# Editing a minibinder against a Lactobacillaceae acetyltransferase

Our target is an acetyltransferase from Lactobacillaceae, or possibly one domain of it: MQITQASLTDLEQIVAIERAGFTPKEAGSRQAFIDRINHFPETFLVAKVRDTVLGFICGPALVGDVIEDWMYEPGVKSASHPSSVMVLSLAVAPANRSQGIGSQLLTALSKVATNLGCRQLTLTCLVDRIPFYERNGYQNHGVATSTHANEVWYNMIKPL

We start from this 83-residue minibinder: ESALSKFIKGLFKLMDKIEDDPKAYSKEKAFEEYKKLLEKFKKEYEKEEDEEDEEEIKIALETLKDLFPNFLGDVFKEALKNQ

Here is the predicted structure of the unmutated complex.
Amino acid sequence: MQITQASLTDLEQIVAIERAGFTPKEAGSRQAFIDRINHFPETFLVAKVRDTVLGFICGPALVGDVIEDWMYEPGVKSASHPSSVMVLSLAVAPANRSQGIGSQLLTALSKVATNLGCRQLTLTCLVDRIPFYERNGYQNHGVATSTHANEVWYNMIKPL
Amino acid sequence: ESALSKFIKGLFKLMDKIEDDPKAYSKEKAFEEYKKLLEKFKKEYEKEEDEEDEEEIKIALETLKDLFPNFLGDVFKEALKNQ
């Protein structure tokens, strides 16, 4: 297994993995993933065995401490002098879950974030995913400000 | 382009056809289209000594079986039980 930057040749499998892991309303669109591959490829990583994508992680490198809703929209590009990598999505294909691939993707992105001069990675997750991120060095910073919807999200931050 | 890469592309094209016109596809029709893709893959794979090993193909097939819509996923899972 190798972890590399995503390319457009990975797109179909990335979109399929996203759709397998999230509801239709939660899942990013095909166009959103095209945009992300093109705009922040250095922080868009795939775990692969030859031509098969097993999982992926992505997000822009920005100035700021927490995820905001505008970061999911098209056109977002990494800042020149970022402070954080904003993890927008982490997904592993169902057959490959519980094999440490998610943790390996988080670790690989942490190395990229350090090399970019970021001081942290930040994300939001549902309550049932908090133990997973805590095992990966993330700290629970409480309920996210986008909690007015039907779901409660938690800010998780990993210092580098 | 490897035989496995062509097979993966063919599977996603079949999924797109089913999503575009679901009334035109029965489980039987989807299974027949899948079998054609599999036969083409087997034929081309036999010509590609050492490009892909059987363990990598197994990983690919296990990964892909759960990525398709339920009815095509059921067809794919059933086909894998016969290996």
């Amino acid at each position: 297994m190798q972890i590399t930057q995503a390319s457009l040749t990975d797109l179909e499998q990335i979109v399929a993995i996203e759709r397998a892991g999230f509801t239709p309303k939660e899942a990013g669109s095909r166009q959103a993933f095209i945009d992300r591959i093109n705009h922040f490829p250095e922080t868009f990583l795939v775990a692969k065995v030859r031509d098969t994508v097993l999982g992926f992680i992505c997000g822009p490198a920005l100035v700021g401490d927490v995820i905001e809703d505008w970061m999911y929209e098209p056109g977002v590009k990494s800042a020149s002098h970022p402070s954080s990598v904003m993890v927008l999505s982490l997904a592993v294909a169902p057959a490959n879950r519980s094999q440490g691939i998610g943790s390996q993707l988080l670790t690989a992105l942490s190395k990229v974030a350090t090399n970019l001069g970021c001081r942290q990675l930040t994300l939001t997750c549902l309550v049932d995913r908090i133990p997973f991120y805590e095992r990966n060095g993330y700290q629970n910073h409480g309920v996210a400000t986008s909690t007015h919807a039907n779901e409660v999200w938690y800010n998780m931050i990993k210092p580098l | 382009e490897s035989a496995l890469s062509k097979f993966i592309k063919g599977l996603f094209k079949l999924m797109d056809k089913i999503e575009d016109d679901p009334k035109a596809y029965s489980k039987e029709k989807a299974f027949e289209e899948y079998k054609k893709l599999l036969e083409k893959f087997k034929k081309e794979y036999e010509k590609e000594e050492d490009e892909e090993d059987e363990e990598e193909i197994k990983i690919a097939l296990e990964t892909l079986k759960d990525l398709f819509p339920n009815f095509l996923g059921d067809v794919f899972k059933e086909a894998l039980k016969n290996q």

Let's look at the site. The target offers helical residues A16 and I17, strand residues V49 and T52, a charged loop with R50 and D51, and a helical stretch from P94 to N96. The binder meets this surface mainly with its third helix, helped by I8 and F12 on its first.

Every structure and outcome here is computed, with no assay behind it. We compare each mutant with the incumbent, the best design so far.

## L4R and L67E

Adding L4R and L67E to the binder should make binding weaker. Binder L4 only grazes target T52, while L67 rests against target A16 and I17. The mutant has no reliable placement. A charge on that nonpolar patch is the likelier culprit, but we cannot separate the edits.

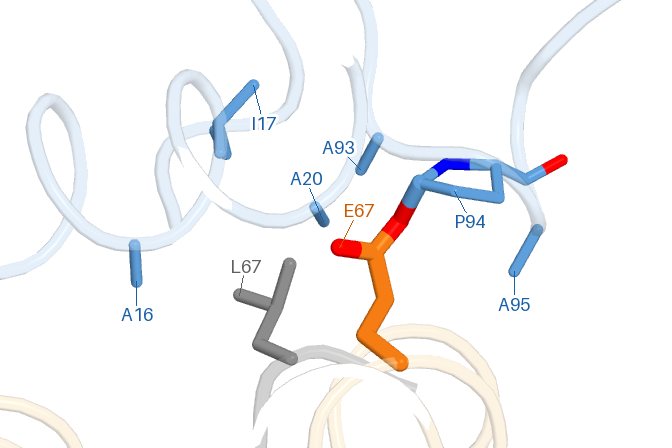
L67E near target A16, I17 and A20, with the old side chain gray, the new one orange and target residues blue. These views use one predicted model apiece and draw its polar contacts as dashes; the description keeps to bonds found in a majority of the models.

## E52D and L67K

With E52D and L67K, the binder is predicted to grip worse. Its loop residue E52 has no steady contact to lose, whereas lysine at 67 brings charge toward target A16 and I17. The pose becomes uncertain, and perhaps neither charge suits this patch.

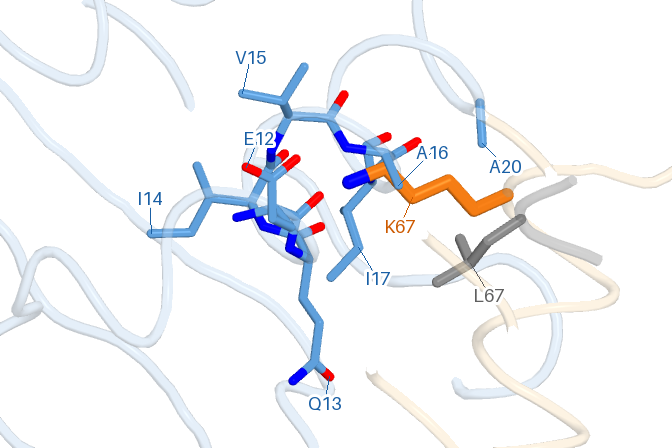
L67K laid onto the earlier design's pose, near target Q13, A16 and I17.

## T63G

Introduced into the binder, T63G compromises predicted affinity. This third-helix threonine lies against target T52 and hydrogen-bonds to target N96. Glycine has no side chain to offer and can loosen a helix, which may explain why no convincing complex emerges.

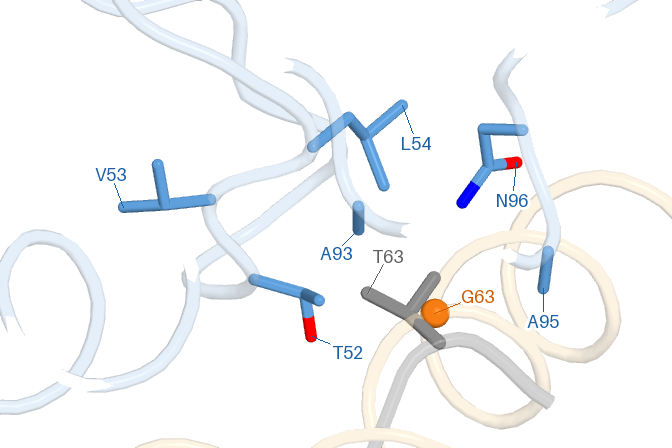
T63G beside target T52, L54 and N96.

## E56W

The interface after E56W is plausibly less stable. On the third helix, E56 touches target V49 and R50 and forms a salt bridge with that arginine. Tryptophan trades the complementary charge for bulk, a likely reason the binder finds no clear pose.

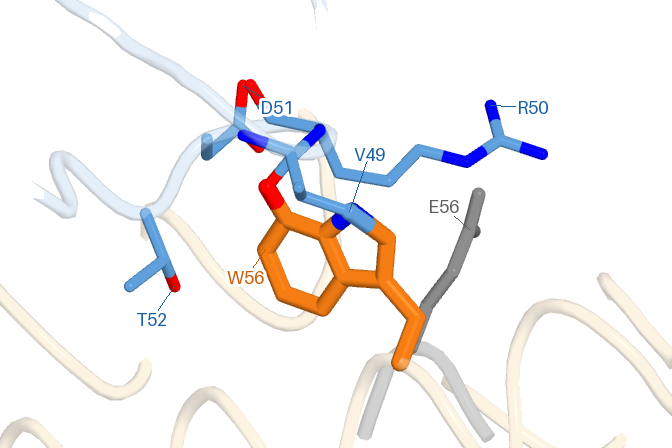
E56W beside target V49 and R50.

## E51K

The verdict on E51K: predicted affinity improves over the incumbent. Neither side chain at this loop position steadily touches the target, yet contacts shift elsewhere. Binder E19 gains a salt bridge to target R19, binder I59 meets target L54, and binder I8 moves from target Q13 to D51. Meanwhile, binder E56 and D66 lose their packing against target R50 and P94, respectively.

The benefit looks indirect, perhaps through altered charge balance in an acidic loop. We carry E51K forward.

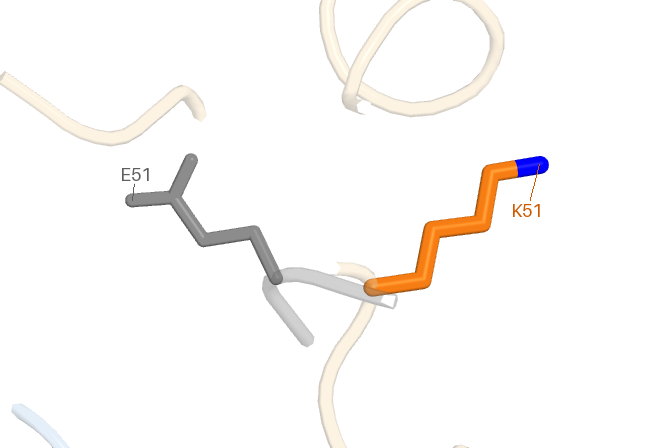
E51K, with the old binder laid onto the new pose and no target residue close enough to draw.

## D66N

What D66N does, basically, is leave predicted binding about as it was. Both side chains sit against target A95 from the third helix, suggesting that the charge matters little here. The incumbent stays.

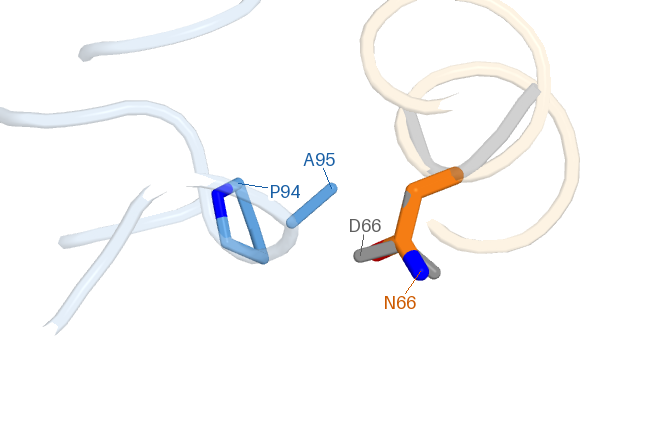
D66N beside target P94 and A95.

## D66I and L67I

Adding D66I and L67I should make binding much weaker. In the incumbent, D66 meets target A95 and L67 covers target A16 and I17; the mutant cannot be placed reliably. Isoleucine is nonpolar, but it branches close to the backbone, which may spoil the fit. Either edit could be responsible.

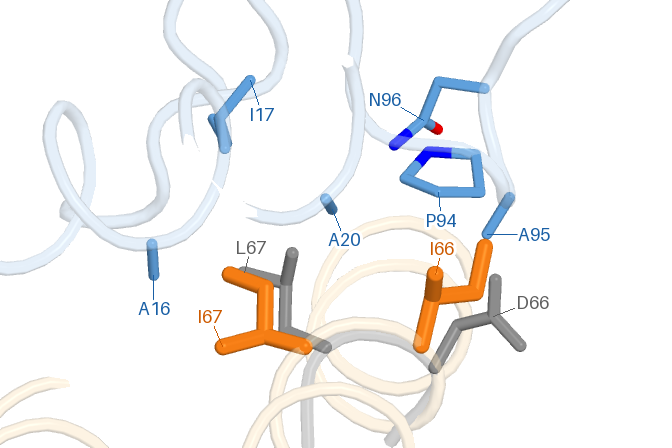
D66I and L67I laid onto the earlier design's pose, near target A16, I17 and A95.

## I59R and D66W

With I59R and D66W, we expect a far worse grip. The first puts a charge where the third helix meets target L54, and the second puts a large ring by target A95. Either might explain the loss of a dependable pose.

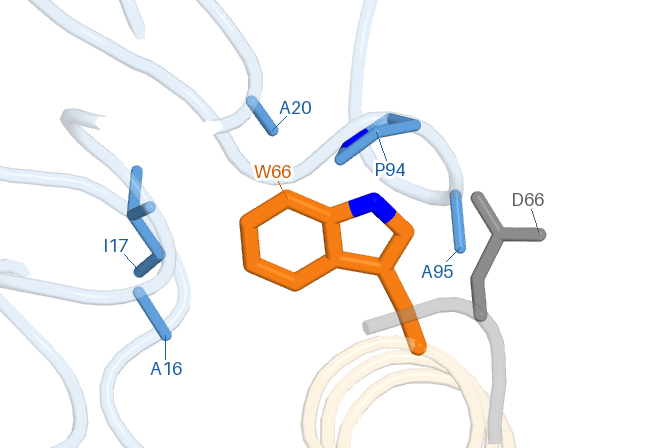
D66W near target A20, P94 and A95.

## L4I and S5K

Introduced together, L4I and S5K improve predicted affinity. On the first helix, position 4 leans on target R50 before and after, and position 5 still just brushes target D51. Elsewhere, binder I57 gains packing against target R50 as binder E52 loses it, and binder I59 reaches target V49.

The third helix may be seating better, though we can credit neither edit alone. Both join the incumbent.

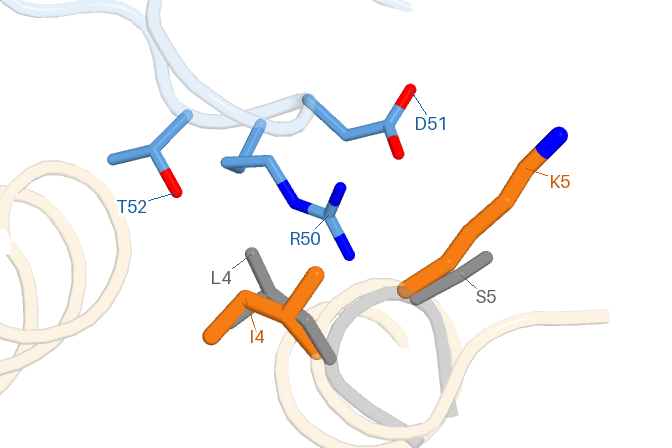
L4I and S5K beside target R50, D51 and T52.

## K51E

The modelled interface after K51E is far less stable. Restoring glutamate creates no steady contact at this loop position, but binder E19 loses its salt bridge to target R19. An unfavorable pairing of binder D16 with target E12 also disappears, apparently without compensating. Again, position 51 seems to act from a distance.

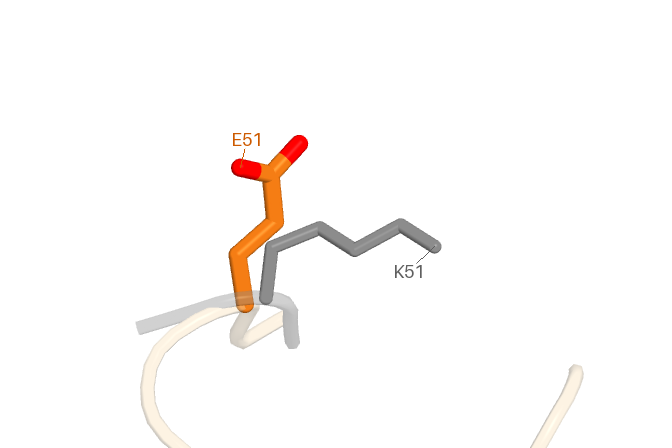
K51E, with no target residue near enough to show.

## L67S

The verdict on L67S: predicted affinity falls far below the incumbent's. Here we change position 67 alone, and no trustworthy pose remains. Small, polar serine probably cannot cover target A16 and I17 as leucine does. Together with the earlier replacements, this suggests a need for leucine's nonpolar surface, and possibly its shape.

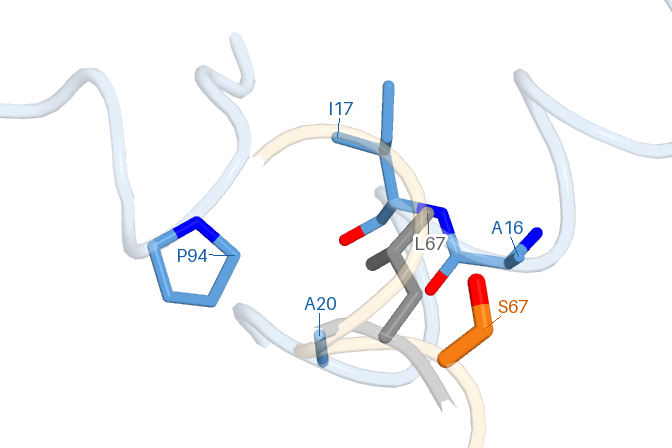
L67S laid onto the earlier design's pose, near target A16, I17 and A20.

## L64F

What L64F does is sharply reduce predicted binding. This third-helix leucine nestles against target T52, whereas phenylalanine leaves the binder's placement unresolved. Both are hydrophobic, so the trouble may be fitting a larger, rigid ring.

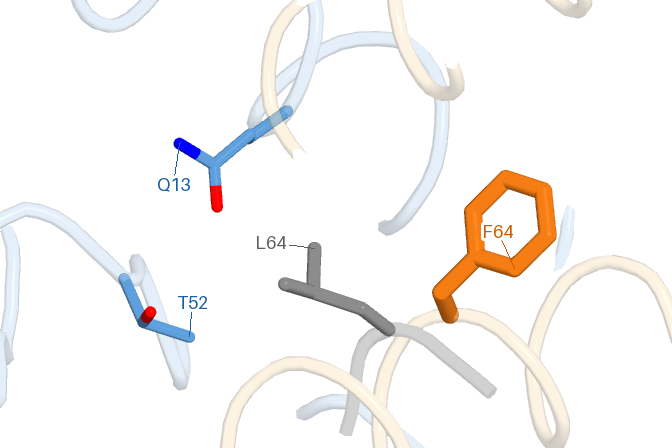
L64F near target Q13 and T52.

## I57Q

Adding I57Q should weaken binding greatly. From the third helix, I57 presses against target R50, and with glutamine no clear arrangement survives. Arginine has a hydrocarbon stem as well as a charged tip, so it may favor a nonpolar neighbor here.

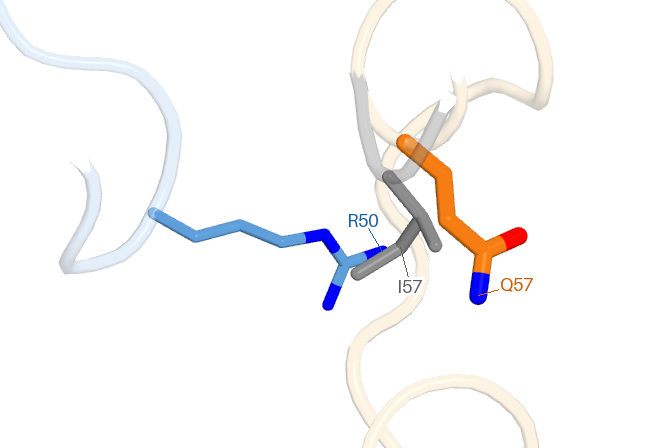
I57Q beside target R50.

## D50E

With D50E, the binder's predicted grip is far worse. Its loop residue D50 only skims target R50, yet one extra methylene leaves the pose in doubt. The contacts don't explain so large an effect.

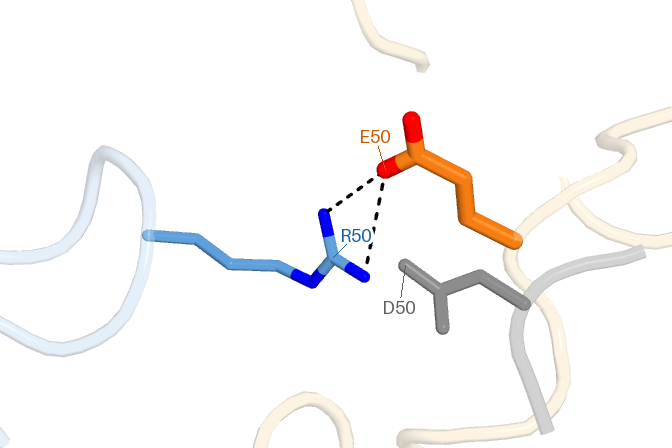
D50E near target R50.

## D66G

Introduced into the binder, D66G improves computed affinity. Aspartate's packing against target A95 gives way to a glancing contact with target P94. Asparagine is neutral here, and isoleucine and tryptophan appear only in losing pairs, so removing bulk may help the helix settle. We keep D66G.

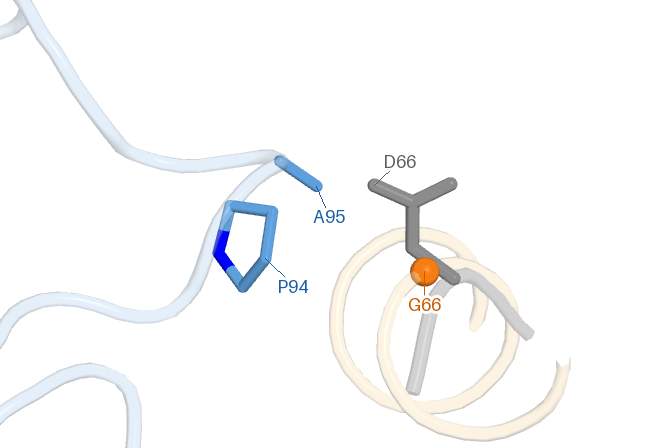
D66G beside target P94 and A95.

## P69G

The interface after P69G is plausibly more stable. Neither residue makes steady contact with the target, but binder D16 no longer sits close to the like-charged target E12. Removing proline may relax the third helix and ease that distant repulsion, although this is an inference. We keep P69G.

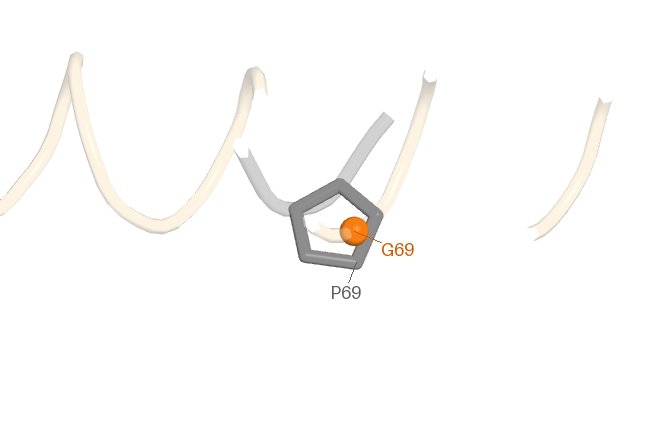
P69G, with no target residue close enough to draw.

## What this target wants from a binder

The best design overall carries L4I, S5K, E51K, D66G and P69G. It is predicted to bind far better than the start, with a confidently modelled interface.

Here is its sequence: ESAIKKFIKGLFKLMDKIEDDPKAYSKEKAFEEYKKLLEKFKKEYEKEEDKEDEEEIKIALETLKGLFGNFLGDVFKEALKNQ

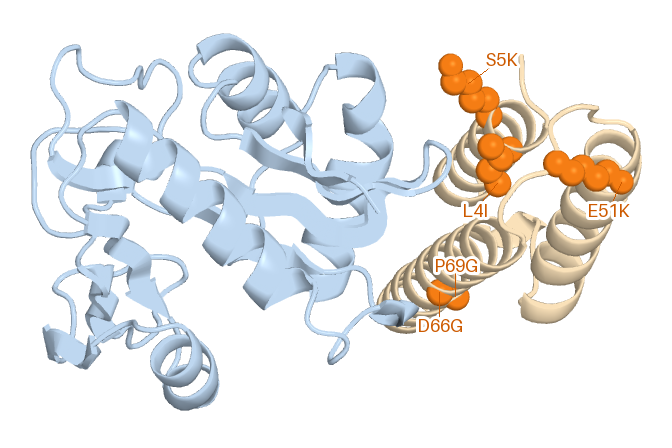
The final complex, with the target pale blue, the binder pale orange and side chains that differ from the start as orange spheres.

The predictions favor a closely fitted, mostly aliphatic face on the binder's third helix: L67 on target A16 and I17, I59 on target V49 and L54, and A60 and L64 on target T52. Within that face, T63 combines packing with a hydrogen bond to target N96, and farther along, binder N70 meets target A20.

Around target R50, they favor both acidic and nonpolar partners, with salt bridges from binder E52 and E56 and packing from binder I4 and I57. The first helix also sets K5 and I8 against target D51, and F12 against target E12, Q13 and A16.

At the margins of the binder's interface and beyond, they favor glycine at 66 and 69, lysine over glutamate at 51, and aspartate over glutamate at 50. They advise against polar replacements at 57 and 67, aromatic bulk at 56 and 64, and glycine at 63. On the weaker evidence of paired edits, they also discourage charge at 59 or 67 and large side chains at 66.